Mutating a minibinder against an Acrocarpospora DUF3558 protein

The target, a DUF3558 domain-containing protein from Acrocarpospora (possibly just one domain of it): MDTTPLPTVTAPPYICDHIPKQAVERMTGLHNPLTQGYFNLSGSEGYGYGSCMIYEPAGEKWKVMEVKLIPMAPERDVDEEVRLGAKRLPRIVADADGYYFPIENSKGSDHEGYTAAQAVLVREKAQLIIILIRGPQGRDPGADAVALMKLIGPELIIAAAPPSPSPAKKG

The starting design, a 72-residue minibinder: MFEGFSEEFKEEAKEASEELKRLRKEAKEEGKDSRVARNEIRNYMYDIAEQMFWDYGLTIKEYIELQKLLSR

A model of the two together, with the target as the first chain:
């Protein structure tokens, strides 16, 4: 049972060019997971977006984690999510808010015996979502999701929600 | 927004919207752990929208509008 904390500093190699591979391997317990997806942070309209899906490298190749960056997402009320039982994220970026929660996989479900959690960071109308679907027993999946959010959130959420233009700079 | 899109796209979007409304209604009626169920349904909506974004070559503005359509 490996309870080693995630790294606190990003370092290569990266999955989908933006997610530290070491962090993913530690929080999923996998070595060299399969990945699909990408992030486009330099689009002509200025809205970063993308997703990264992470799978077991062998066997049935279940999806174990997903990271989604969604510009202009439908409204999400962080205060209400926390009031309803989610935990509030620590401050990741000064003008962002967020929440996280563990997910209990029910008996008989496809993910029985795995830990799970989701974390959501909201800035302006952008959302960055980390979904740990199949984490190993013995780790704290919520803490891992928060730690990963601290690693990738600052770059990704700012790219997805560029600063509002000044009144003198209209498009 | 989608008036000029293929009938295949419009039918897929309609079917997805109806399925998502049904899932939201079922989750509300069950009442159990509604925070988790609500977030799962949102995640599913984002998966659908993203898949359609790639399948139909949507622009980012069209992708945003599809998310709004599927949300309510």

The site on the target spanned strands, loops and part of a helix. Its strands mixed aromatic and aliphatic side chains (Y38, Y49, Y99, F101, I129, I131) with polar ones (S51, E66, K68, Q118). Loops supplied E45, Y47, P74 and R76, and the helix supplied E81 and L84. The binder met this surface with its second and third helices.

All structures and binding outcomes here were computed, and none was checked by experiment. Each trial was compared with the parent sequence, meaning the best design up to that point.

Trial 1. Judged against the parent sequence, the R42M variant's predicted hold on the target was firmer. In helix 2, the binder's R42 had formed a salt bridge with target E81 but also sat against the positively charged target R76. Methionine gave up the bridge and still rested on R76, so relief of charge repulsion probably helped. The binder also gained packing against target Y99 and P74, while its E50 lost a salt bridge to target K68. R42M was kept.

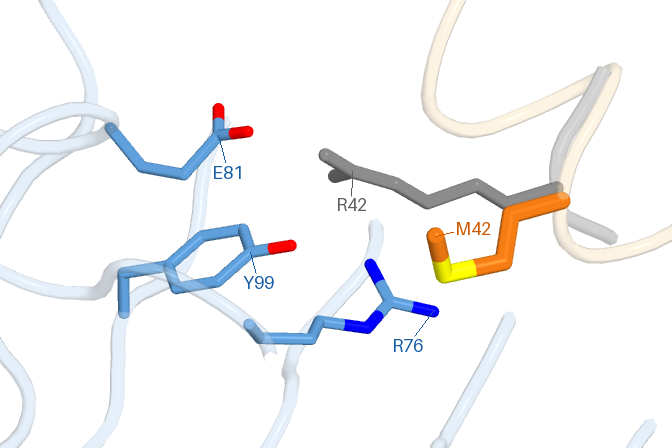
R42M beside target R76, E81 and Y99, with the old side chain in gray, the new one in orange and target residues in blue. Only one of the repeated predictions is pictured each time, with dashes for its possible hydrogen bonds; the text counts only contacts that most of the models share.

Trial 2. The change was M45Q, and the modelled hold was neither tighter nor looser. The binder's M45 had lain against target P74, which glutamine only grazed. That nonpolar contact apparently contributed little, and the parent sequence stayed as it was.

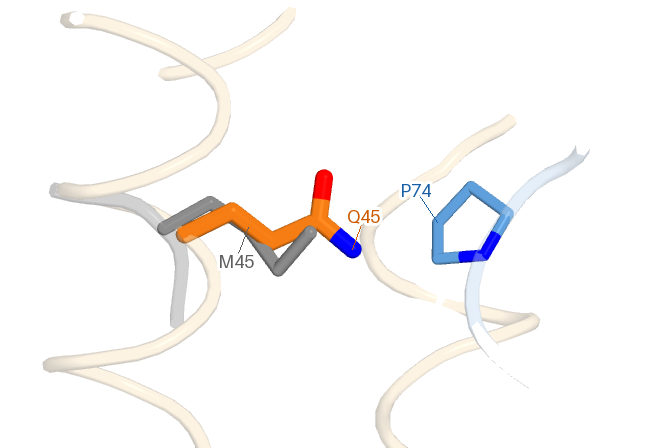
M45Q beside target P74.

Trial 3. R38S had essentially no effect on predicted binding. The short serine lost the arginine's salt bridge to target E81 and found no lasting contact of its own, suggesting that this charge pair was dispensable. The binder retained R38.

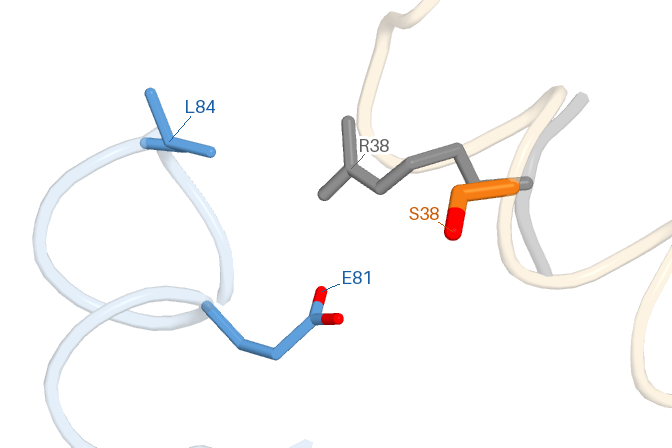
R38S with target E81 and L84.

Trial 4. For the N39W variant, the predicted strength of binding shrank sharply. The binder's N39, in helix 2, had hydrogen-bonded to target R76, Y99 and Q118 while nestling against Y99 and F101. The variant could not be placed reliably on the target, so its contacts were unknown. A bulky indole plausibly could neither fit there nor replace the amide's bonds. It was dropped.

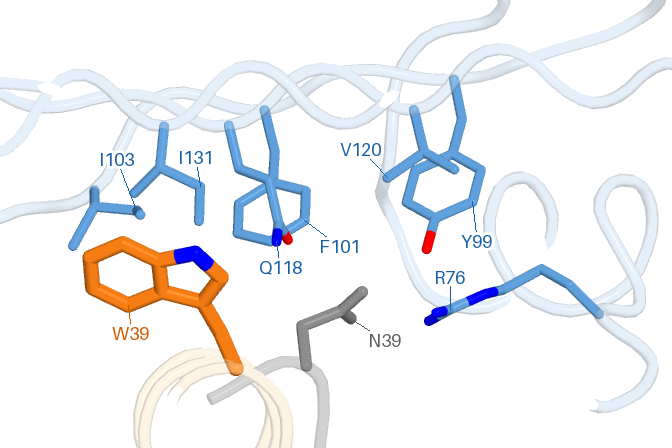
N39W among target residues including R76, Y99, F101 and Q118.

Trial 5. Compared with the parent sequence, the K61L variant's computed grip was neither firmer nor looser. In helix 3, lysine had only brushed target E45. Leucine packed against that residue, and binder E50 regained its salt bridge to target K68, but with no evident net benefit. The mutation was not kept.

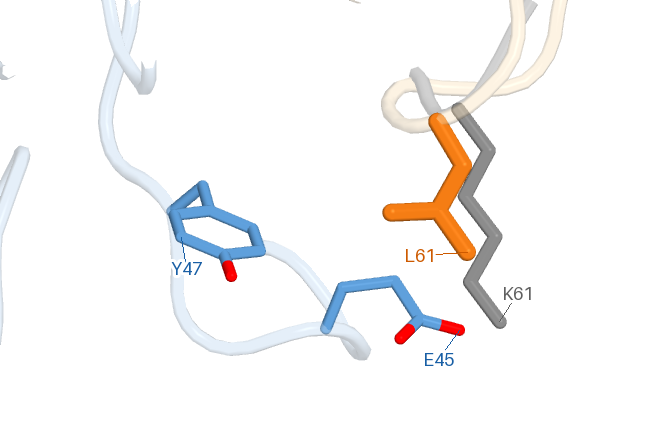
K61L near target E45 and Y47.

Trial 6. The mutation was N43Y, and the predicted hold became far looser. The binder's N43 had hydrogen-bonded to target Q118 and leaned on I131, both in strands. With tyrosine, no trustworthy arrangement of the complex emerged. One possible reading is that the ring was too large for a spot suited to a small amide. Asparagine stayed.

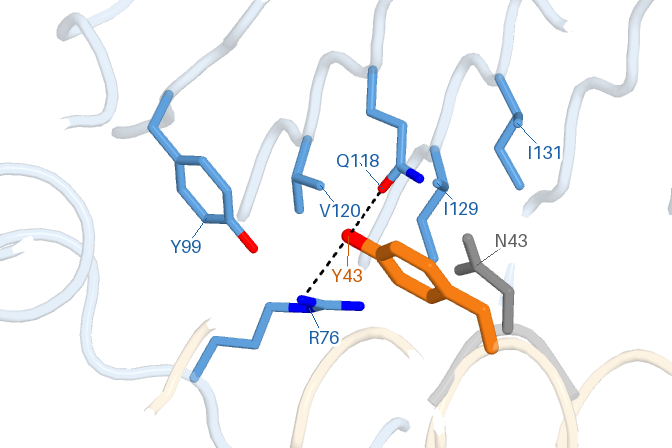
N43Y with target residues including Q118, I129 and I131.

Trial 7. I60N greatly weakened predicted binding. From helix 3, isoleucine had packed against target E45 and Y49, whereas asparagine merely skimmed target S44, E45 and Y47. The binder's Y46 also lost a hydrogen bond to target Q127. This end of the interface seemed to need a nonpolar side chain against the tyrosine ring, and I60 was retained.

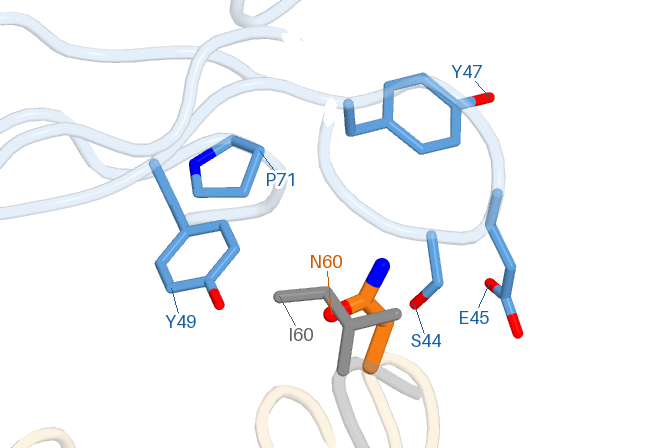
I60N with target residues including S44, E45, Y47 and Y49.

Trial 8. For the F53L variant, the computed strength of binding persisted. Leucine sat against target Y49 as phenylalanine had, so an aromatic ring appeared unnecessary at this helix 2 position. Binder N39 lost its packing against target Y99 at no apparent cost. The parent sequence was unchanged.

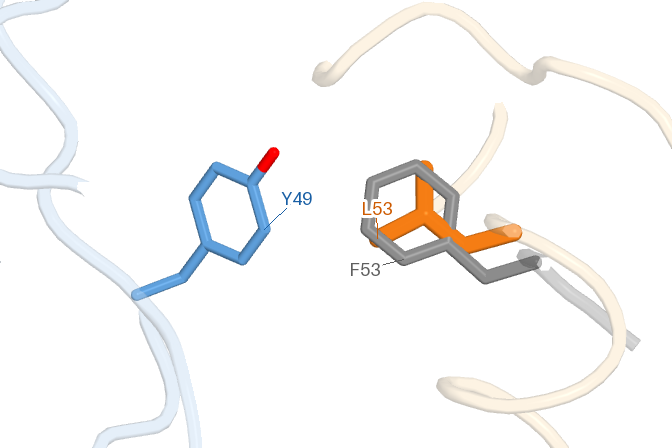
F53L beside target Y49.

Trial 9. Set against the parent sequence, the E50K variant's modelled hold was about the same. Glutamate had hydrogen-bonded to target S51, while lysine made only glancing contact with target G50 and S51. Elsewhere the binder gained contacts with target K68 and the P71 backbone and lost one with G85. These shifts may have balanced out, or the original bond mattered little. E50 remained.

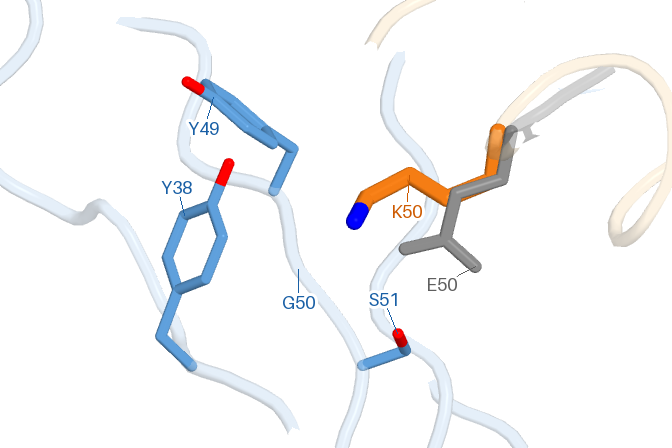
E50K with target Y38, Y49, G50 and S51.

Trial 10. The change was W54H, and the predicted hold was tighter. Both tryptophan and histidine, in helix 2, rested against target Y38, and binder N39 lost its packing against target Y99. The contacts did not explain the gain, though a smaller, more polar ring may have suited this spot. W54H joined R42M in the parent sequence.

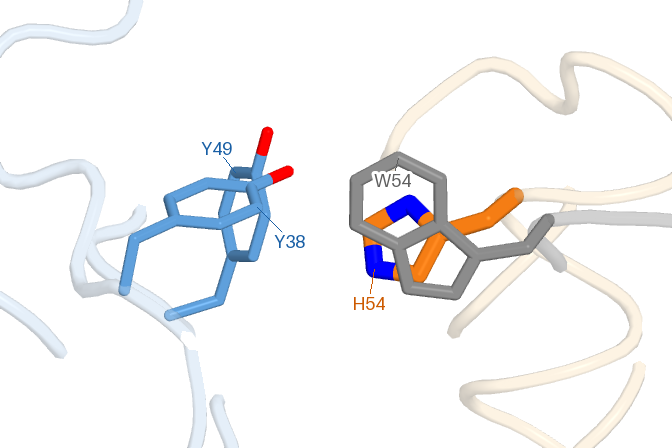
W54H beside target Y38 and Y49.

Trial 11. S34P had no appreciable effect on computed binding. Neither serine nor proline at this helix 2 position touched the target consistently. The neighbouring binder residue R35 gained packing against target L84, while binder M45 lost its contact with target P74. The mutation was left behind.

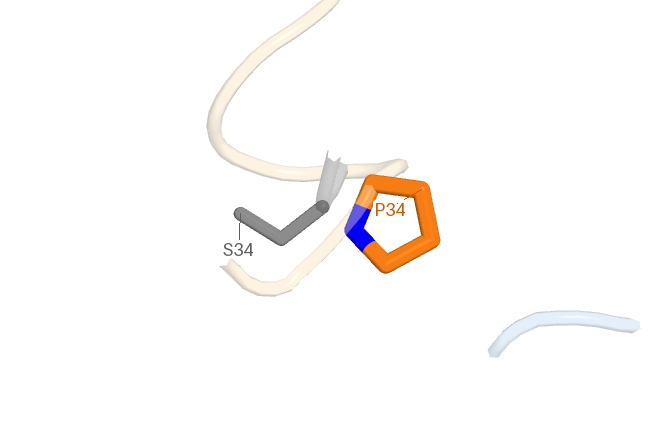
S34P, with no target residue near enough to be drawn.

Trial 12. For the D47W variant, the expected strength of binding fell. The binder's D47 had formed a salt bridge with target K68, despite lying near the negatively charged target E66. Tryptophan made no stable contact. Losing the bridge was the likely cost, and a restored one between binder E50 and target K68 evidently did not compensate. Aspartate stayed.

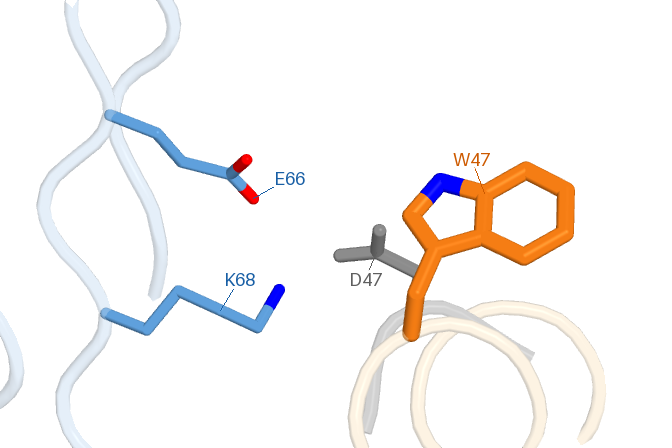
D47W with target E66 and K68.

Trial 13. Judged against the parent sequence, the N39L variant's predicted hold was much looser. Leucine preserved packing against target F101 and Q118 but lost the hydrogen bonds to R76, Y99 and Q118. Binder N43 also lost its bond to target Q118, and binder V36 and M45 lost their packing. Since leucine is close to asparagine in size, polarity probably mattered here beyond any problem with tryptophan's bulk. N39 was retained.

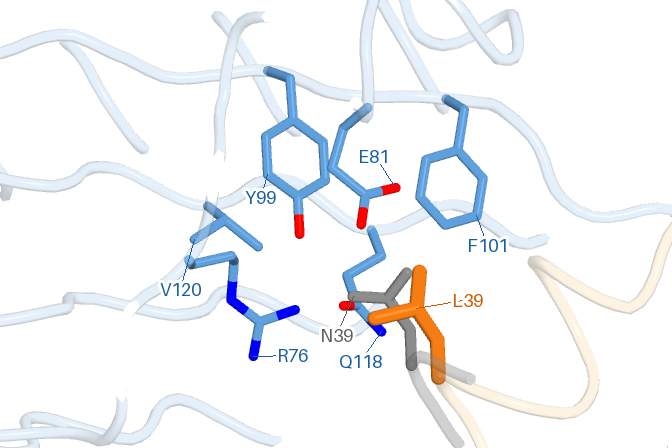
N39L among target residues including R76, Y99, F101 and Q118.

Trial 14. The mutation was F53I, and the modelled hold loosened. Isoleucine still met target Y49, so the contacts offered no explanation. Because leucine had been tolerated, shape was a likelier cause than loss of the ring: isoleucine branches close to the backbone and tends to sit less comfortably in a helix. The binder kept F53.

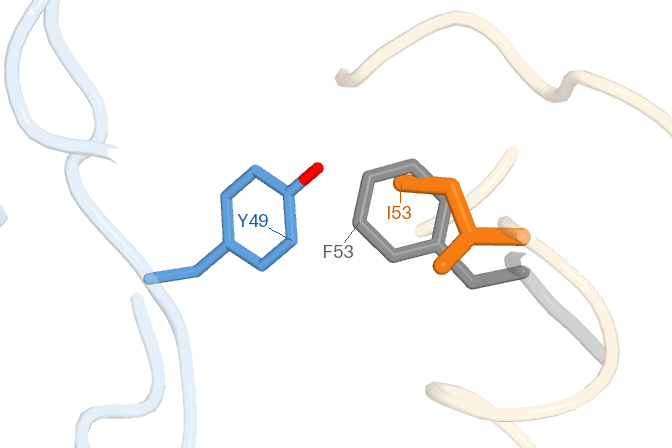
F53I beside target Y49.

Trial 15. R35L improved predicted binding. In helix 2, arginine had hydrogen-bonded to the backbone of target L84 and lain against G85, A86 and F101. Leucine lost that bond but extended the packing to target E81 and L84, suggesting a better match to this largely nonpolar patch. Binder R38 also gained contact with target L84, while binder N39 packed against target Y99 again and traded its bond to Q118 for one to E81. R35L was carried forward.

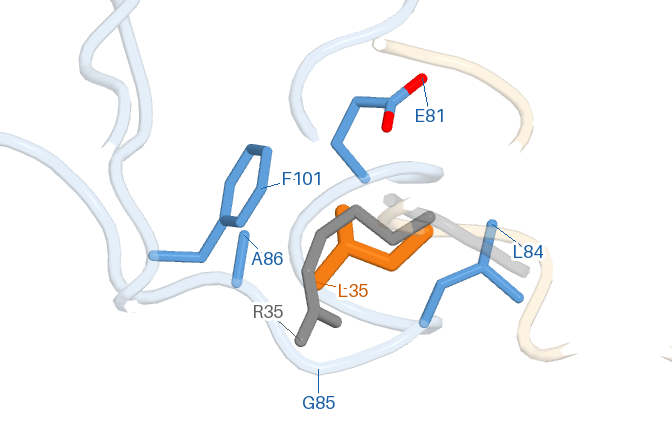
R35L with target E81, L84, G85, A86 and F101.

Trial 16. For the M45L variant, the predicted strength of binding held steady. Leucine lost methionine's contact with target P74, but binder M42 picked up that proline and binder Q67 hydrogen-bonded to the backbone of target P71. As with glutamine, the position appeared forgiving. The mutation was not adopted.

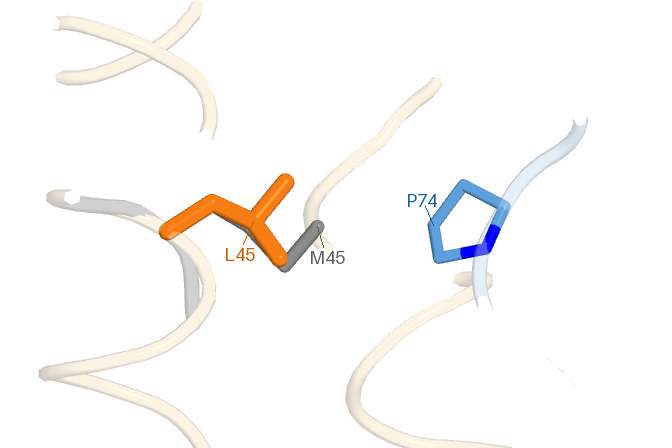
M45L beside target P74.

The best design overall was R35L+R42M+W54H. It was predicted to bind far better than the starting design, with a confidently modelled interface.

Its sequence: MFEGFSEEFKEEAKEASEELKRLRKEAKEEGKDSLVARNEIMNYMYDIAEQMFHDYGLTIKEYIELQKLLSR

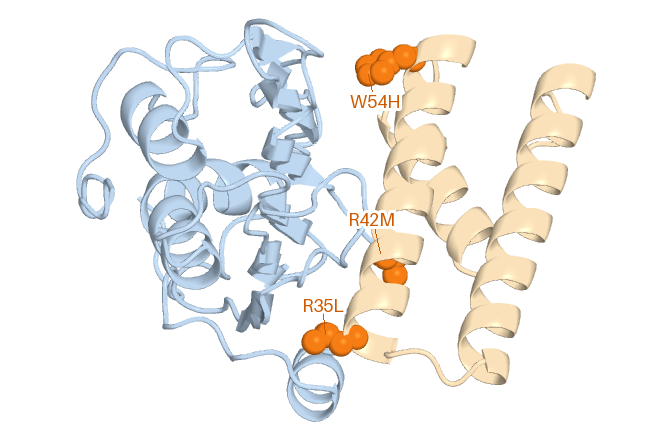
The final complex, with the target in pale blue, the binder in pale orange and the side chains changed by R35L+R42M+W54H as orange spheres.

For this target, the predictions favored a polar centre flanked by nonpolar packing. The binder's N39 and N43 appeared to carry that centre, their small amides ending up bonded to target E81, Y99 and Q118, while binder D47 supplied a negative charge for target K68. On one flank, the predictions favored leucine at binder position 35, against target L84 and F101. On the other, they favored the nonpolar I60 of the binder against target Y47 and Y49, phenylalanine or leucine at position 53, and histidine over tryptophan at 54. Next to target R76, neutral methionine at binder position 42 fared better than arginine.

Binder positions 34, 38, 45, 50 and 61 tolerated the mutations tried. What the predictions argued against in the binder was a large aromatic at 39, 43 or 47, a nonpolar stand-in for N39, isoleucine at 53, and a polar replacement such as asparagine at 60.